# Nanobody recognition of a 4a-hydroxytetrahydrobiopterin dehydratase

The target is a 4a-hydroxytetrahydrobiopterin dehydratase from Methanomicrobiales. The site combines helical residues (E17, D20, L21, Q24, Q89, L92, I93 and A96) with loop residues, most of them between M1 and T14. It offers acidic side chains, polar amides and several hydrophobic surfaces.

Target sequence: MECTPDQEGLAPLTRREIADLKSQVPDWRIEEGRLIRRFETAHFMDSIALVTEIARIAKEQEHYPDIRITEYRHVDVIWYSYRYGGITQNDLIMAAKVSAFAQSRSL

Starting nanobody: QVQLVETGGGLVQAGGSLRLSCATSGFDFSKNLLGWYRQAPGKERELVASILTSRSTTYADSVKGRFTISRDNAKNTISLEMNSLKPDDTAVYYCNIATLAGAIPDNWGQGTQVTVSS

This is the structural model for those sequences.
Amino acid sequence: MECTPDQEGLAPLTRREIADLKSQVPDWRIEEGRLIRRFETAHFMDSIALVTEIARIAKEQEHYPDIRITEYRHVDVIWYSYRYGGITQNDLIMAAKVSAFAQSRSL
Amino acid sequence: QVQLVETGGGLVQAGGSLRLSCATSGFDFSKNLLGWYRQAPGKERELVASILTSRSTTYADSVKGRFTISRDNAKNTISLEMNSLKPDDTAVYYCNIATLAGAIPDNWGQGTQVTVSS
Repeated sequence: MECTPDQEGLAPLTRREIADLKSQVPDWRIEEGRLIRRFETAHFMDSIALVTEIARIAKEQEHYPDIRITEYRHVDVIWYSYRYGGITQNDLIMAAKVSAFAQSRSL
Repeated sequence: QVQLVETGGGLVQAGGSLRLSCATSGFDFSKNLLGWYRQAPGKERELVASILTSRSTTYADSVKGRFTISRDNAKNTISLEMNSLKPDDTAVYYCNIATLAGAIPDNWGQGTQVTVSS
């Protein structure tokens, strides 16, 4: 399923709508109105490689996450639509794409 | 057990309109994302519209502004209103479950043929 930033009527999802869609992205949590997943890597360069692959997925869809690397090995990927002030369908779509990528790499 | 029955196809002139309908059974309709797919001869099946919630929909760029997907949870149906039809819209149209990740389902109905003449 593709992100569409030019779709008319794009808006923040309600809590109920997020809960209904969350079952497709079970490894992601809701924290402070944001959709978050933490990945653990073995080495700092593995963290950079993971960020690079997520960046490629984001560029293809033209929808971008916040990313944090902490303690060289913790990679937080955070979906939130700043233009709309909430979690939108694009955030859920992107979380699902990152999950499919992670599953394909046994992450 | 999953059944998907597409109706409403036909022959129409370019610029015309059609409304497709899909009756579903054998799964929990209210807990699934649904979409319309199409397959033209010699091409891969593509998702053209999906409905995630009562308000959240997606469209392929080729159909934006012309097609409208809707769902009726009481009747376990989805519909596709197709306006300003073009010859390039000629395909067999299928309904099915959609996923956020874009996985292609294994079980398909017969579809409904849409033919747009110039």

Residues are numbered sequentially along each chain, without an antibody numbering scheme. All structures and outcomes here are computed predictions, untested by experiment.

The nanobody initially contacts the target through L33 in CDR1, several CDR2 residues between L52 and T58, and L100 and A101 in CDR3. Each variant is made from, and compared with, the working design, meaning the best so far.

## 1. G102→S

G102, in the binder's CDR3, only grazes target M1. With serine there, the variant ranks far worse and has no reliable predicted pose. The loop may need a backbone shape that glycine allows, or may lack room for a side chain. The starting sequence remains the working design.

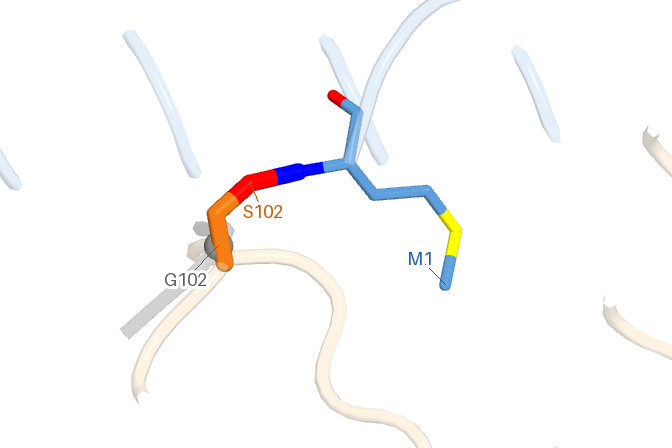
G102→S beside target M1, with the old residue in gray, the new side chain in orange and the target in blue. In every panel, a dashed line is a polar contact in that particular model; some don't hold up in repeat predictions, and the text doesn't count them.

## 2. L52→F, T53→S and T57→I

In CDR2, L52 rests on target M1, T53 packs against and hydrogen-bonds to target E17, and the backbone of T57 bonds to target Q89. The variant ranks better, and all three mutations enter the working design.

F52 now lies across target E17, D20 and L21, while S53 and I57 preserve the hydrogen bonds. Binder R55 gains packing on target L13 and T14, though L33 and L100 shed some contacts. The ring's broad cover of the helix is a plausible benefit, but its share cannot be separated from the others.

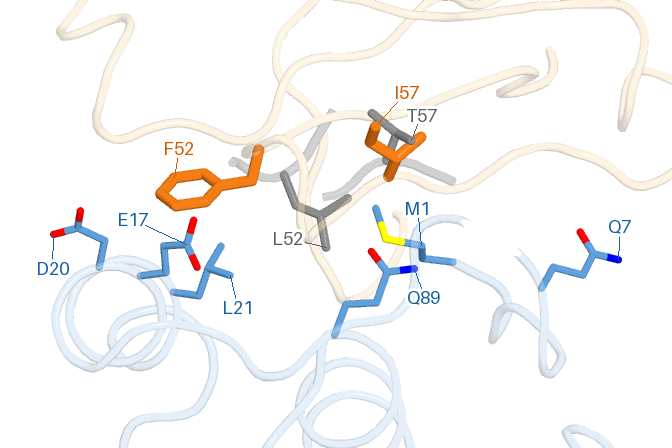
L52→F and T57→I with target M1, E17, D20, L21 and Q89.

## 3. F52→Y, S53→I and S56→D

Binder F52 covers target E17, D20 and L21; S53 and S56 hydrogen-bond to target E17 and Q89, respectively. This combination ranks far worse and is discarded.

No dependable pose emerges. Isoleucine cannot supply serine's hydrogen bond, aspartate brings negative charge toward an acidic site, and tyrosine adds a hydroxyl to accommodate. Any of these could be responsible.

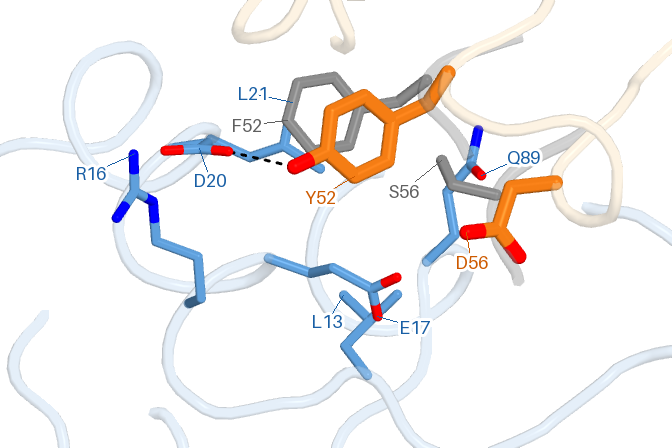
F52→Y and S56→D with target L13, E17, D20, L21 and Q89.

## 4. S53→K and A98→I

Binder S53 bonds to target E17, while A98 in CDR3 brushes target M1 and Q24. Changing both gives a variant that ranks worse, so neither is kept.

K53 trades the hydrogen bond for packing on E17 and a salt bridge to target D20, and I98 packs on M1. However, binder F52 loses D20, and R55 loses target L13 and T14. Lysine's charge suits this helix, but its length may disturb its neighbours.

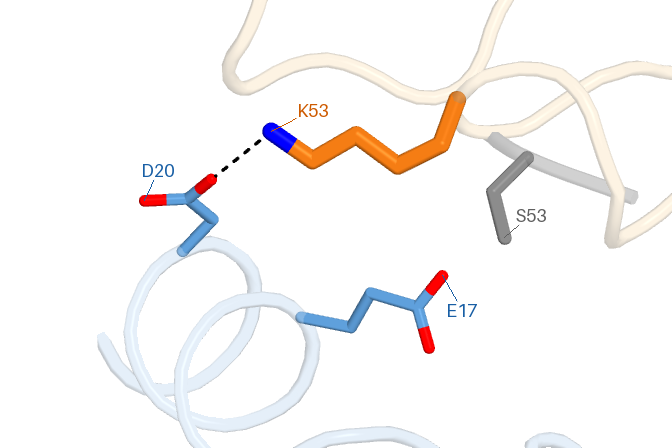
S53→K beside target E17 and D20.

## 5. S50→D, R55→K and L100→N

Binder S50 hardly reaches target M1. R55 lies along target L13, T14 and E17, forming a salt bridge with the last. L100 packs on target Q24 and L92, and its backbone bonds to Q24. The variant ranks far worse, leaving the working design unchanged.

Its placement on the target is uncertain. Asparagine probably suits the hydrophobic patch poorly, lysine lacks arginine's broad, flat tip, and aspartate may be costly to bury.

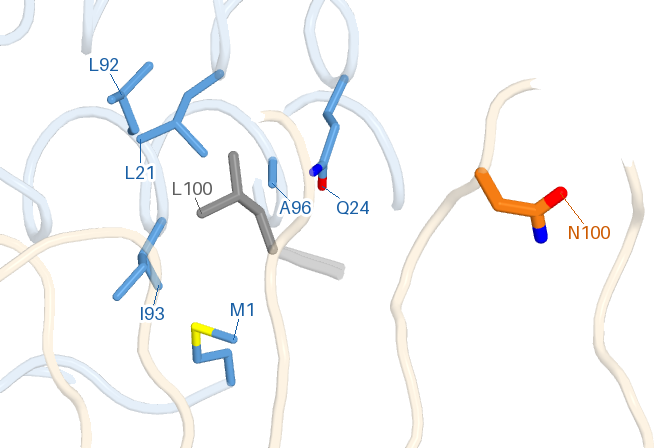
L100→N, laid onto the earlier design's pose, with target M1, L21, Q24, L92, I93 and A96.

## 6. I57→P and G102→P

Binder I57 bonds to target Q89 through its backbone, and G102 just meets target M1. The double proline variant ranks far worse and is dropped.

Neither proline keeps a stable target contact. Proline has no backbone NH and restricts the chain's shape, which could explain the lost Q89 bond and could also strain CDR3.

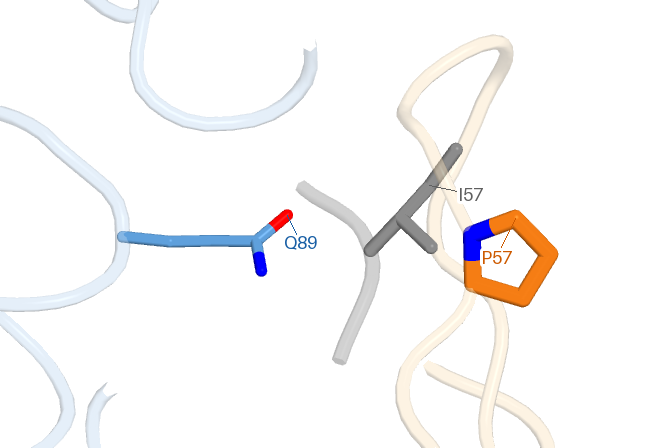
I57→P beside target Q89.

## 7. S53→E and R55→Y

Both binder residues engage target E17, S53 by a hydrogen bond and R55 by a salt bridge. Replacing them yields a design that ranks far worse and is set aside.

No pose is predicted with confidence. The pair removes a positive charge and adds a negative one beside target E17 and D20, making electrostatic repulsion a likely cause.

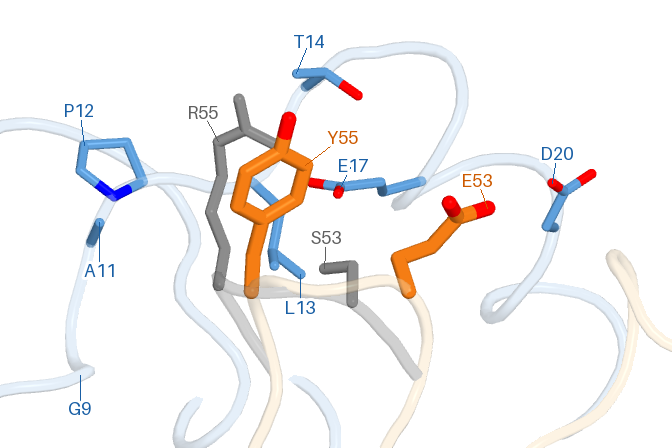
S53→E and R55→Y, laid onto the earlier design's pose, with target P12, L13, T14, E17 and D20.

## 8. N32→K and L33→I

In CDR1, N32 has no lasting target contact, and L33 now packs on target M1. The variant ranks better and becomes the working design.

I33 reaches both M1 and target L21. Binder L100 gains a backbone bond to M1 and packing on target I93, while T58 loses M1. Isoleucine may fit these hydrophobic surfaces more closely. K32 makes no steady contact, but its charge could help near an acidic site, so the credit stays with the pair.

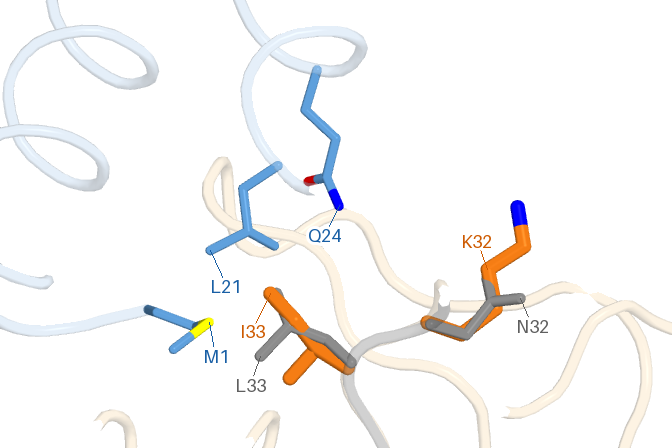
N32→K and L33→I with target M1, L21 and Q24.

## 9. S56→F

S56 in CDR2 hydrogen-bonds to target Q89. Phenylalanine at this position ranks better, and the working design adopts it.

The ring packs against target M1, L13, L21, Q89 and I93. Binder T58 regains M1, while L100 loses its backbone bond to that residue. This single mutation suggests that serine left a largely hydrophobic pocket unfilled, and that filling it is worth more than the hydrogen bonds given up.

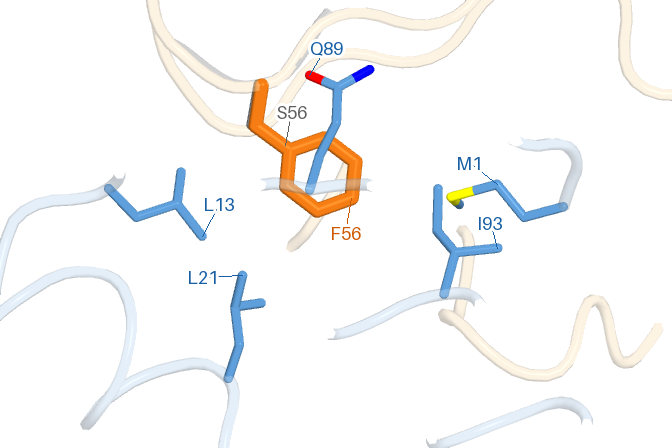
S56→F among target M1, L13, L21, Q89 and I93.

## 10. T58→W and T99→W

Binder T58 packs on target M1, and T99 lightly touches target M1 and Q24. With two tryptophans the design ranks worse, and both threonines stay.

W58 retains M1 and bonds to the backbone of target E2, while W99 packs on Q24. These added contacts do not explain the decline.

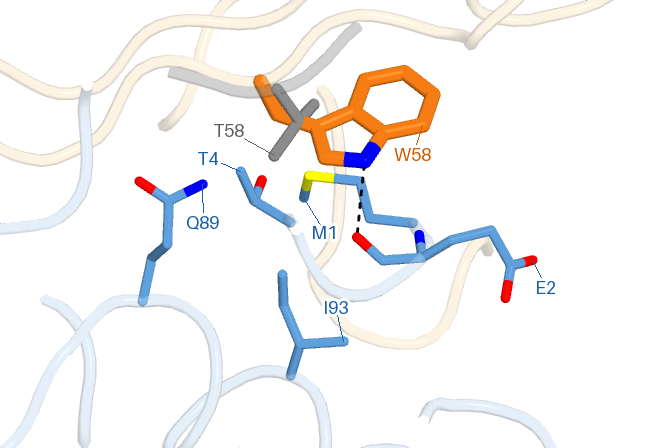
T58→W with target M1, E2, T4, Q89 and I93.

## 11. F52→K and F56→Y

Binder F52 spans target E17, D20 and L21, and F56 occupies the neighbouring pocket. The variant ranks far worse, so both phenylalanines remain.

K52 forms a salt bridge with D20 but leaves E17, and Y56 loses target M1 and I93. The new ion pair apparently cannot make up for reduced packing, and tyrosine's hydroxyl may be unwelcome in the pocket.

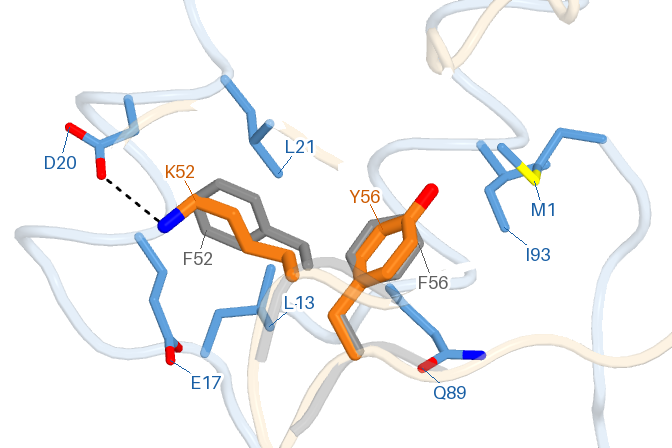
F52→K and F56→Y with target M1, L13, E17, D20, L21, Q89 and I93.

## 12. L100→I

Binder L100 packs on target Q24, L92 and I93, with a backbone bond to Q24. Isoleucine ranks about the same, and the working design keeps leucine.

I100 preserves those contacts and adds target A96 and a backbone bond to target M1. Meanwhile, binder F56 loses I93 and T58 loses M1. The patch seems to accept either isomer, with gains and losses roughly cancelling.

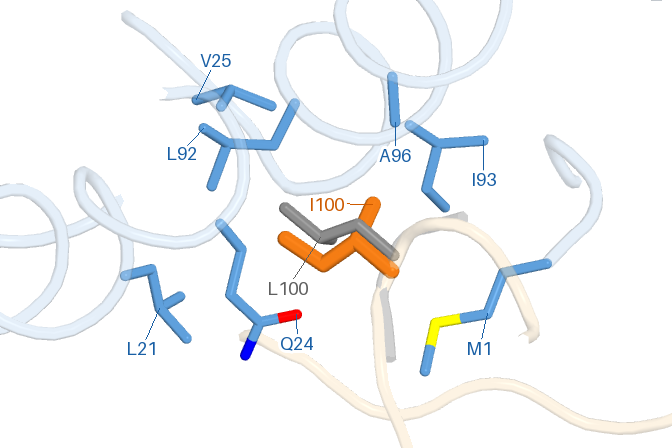
L100→I with target M1, L21, Q24, L92, I93 and A96.

## 13. S50→G, F52→I and L100→F

Binder S50 skims target M1, F52 covers target E17, D20 and L21, and L100 sits on target Q24, L92 and I93. Together the mutations rank far worse, and none is retained.

F100 extends its packing to M1 and L21, but I52 touches only L21 and G50 has no steady contact. Losing the ring at 52 is a plausible cause, although crowding at 100 or a looser backbone at 50 could contribute.

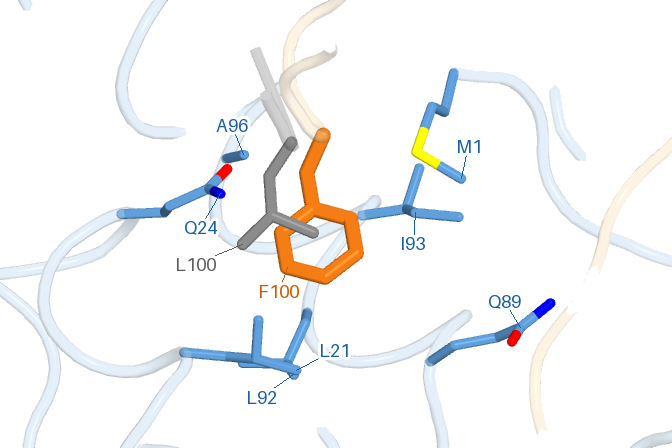
L100→F with target M1, L21, Q24, L92 and I93.

## 14. T58→K, A103→G and D106→K

Binder T58 rests on target M1; A103 and D106 in CDR3 make no consistent target contact. The resulting design ranks worse and is not carried forward.

K58 adds packing on target I93 and hydrogen bonds to target T4 and the E2 backbone, but binder F56 loses target L13. The long side chain may shift CDR2, or the other mutations may unsettle CDR3.

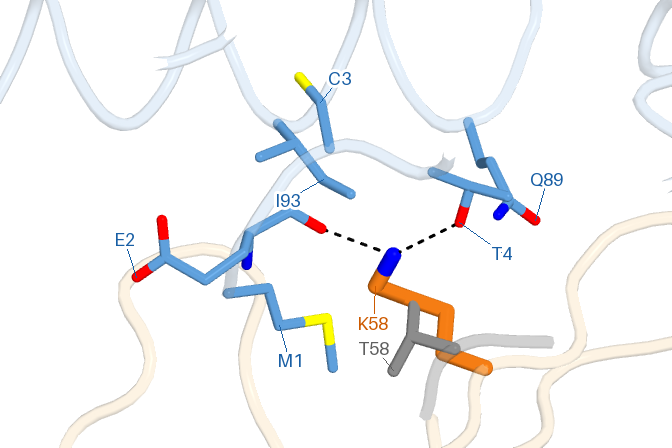
T58→K with target M1, E2, T4 and I93.

## 15. F52→Q and L100→S

Binder F52 and L100 pack on separate patches, around target L21 and L92 respectively. Making both polar produces a variant that ranks far worse, and the working design stands.

The prediction finds no convincing pose, probably because two hydrophobic anchors disappear at once.

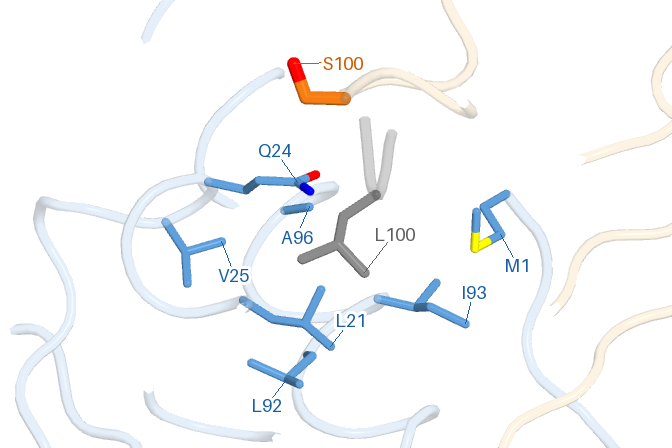
L100→S, laid onto the earlier design's pose, with target L21, Q24, L92, I93 and A96.

## 16. S53→L

Binder S53 hydrogen-bonds to target E17. Leucine here ranks far worse, so serine stays.

L53 packs on E17 but cannot bond to its carboxylate. Binder F52 loses target E17 and D20, and R55 loses target L13, despite some gains in CDR3. As with lysine, a larger side chain seems to displace its neighbours, and this time a single mutation is responsible.

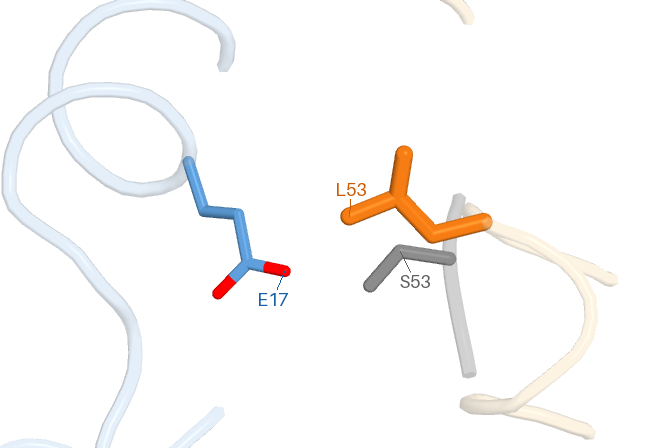
S53→L beside target E17.

## 17. S50→G, F56→W and G102→E

Binder S50 and G102 lie at the edge of target M1, while F56 fills the pocket. This variant ranks far worse and is discarded.

W56 keeps the pocket contacts and adds target L92, E102 bonds to the M1 backbone, and G50 makes no steady contact. However, binder I57 loses its bond to target Q89, F52 loses target D20, and T58 loses M1. Tryptophan may be too large, but replacing G102 is costly even alone in the starting design.

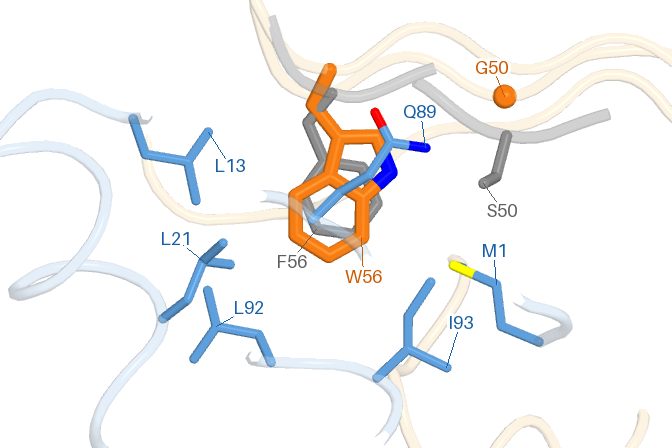
S50→G and F56→W with target M1, L13, L21, Q89, L92 and I93.

## 18. T58→R and T99→I

Binder T58 packs on target M1, and T99 has only glancing contact with target M1 and Q24. The pair ranks far worse and is left out.

R58 packs on target E2, C3 and I93 and bonds to target T4, Q89 and the E2 backbone, while I99 stays marginal. Binder I57 loses its backbone bond to Q89, perhaps displaced by the arginine, though an effect of I99 cannot be excluded.

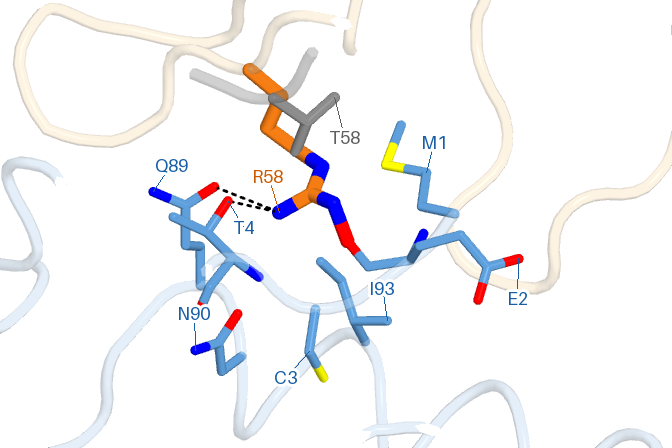
T58→R with target E2, C3, T4, Q89 and I93.

## What the target wants from a binder

The best design is variant 9, carrying N32→K, L33→I, L52→F, T53→S, S56→F and T57→I. It ranks far better than the start and has a confidently predicted interface, which also includes a salt bridge from framework K64 to target E8.

Final nanobody: QVQLVETGGGLVQAGGSLRLSCATSGFDFSKKILGWYRQAPGKERELVASIFSSRFITYADSVKGRFTISRDNAKNTISLEMNSLKPDDTAVYYCNIATLAGAIPDNWGQGTQVTVSS

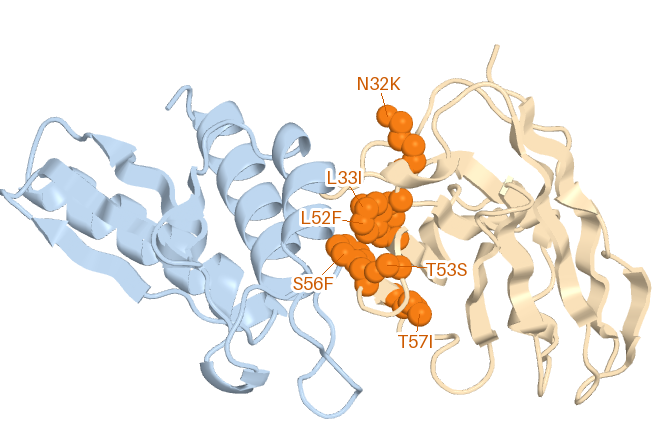
The final complex, with the target in pale blue, the binder in pale orange and the side chains that differ from the start as orange spheres.

The predictions favor an interface carried by CDR2. Phenylalanine at binder position 56 fills the pocket formed by target M1, L13, L21, Q89 and I93, and a second at 52 covers target E17, D20 and L21. Target E17 is best served by a small hydrogen-bonding residue at 53 and arginine at 55, and target Q89 by the backbone at 57. Medium-sized aliphatic residues complete the packing: isoleucine at 33 against target M1 and L21, and leucine or isoleucine at 100 against target Q24, L92 and I93.

The predictions argue against bulk at binder position 53 and against replacing G102. Less certainly, because the mutations come in groups, they disfavor acidic residues in CDR2, proline at 57, polar residues at 52 or 100, and large side chains at 58. Added contacts alone are a poor guide, especially when they come at the expense of the existing CDR2 packing and hydrogen bonds.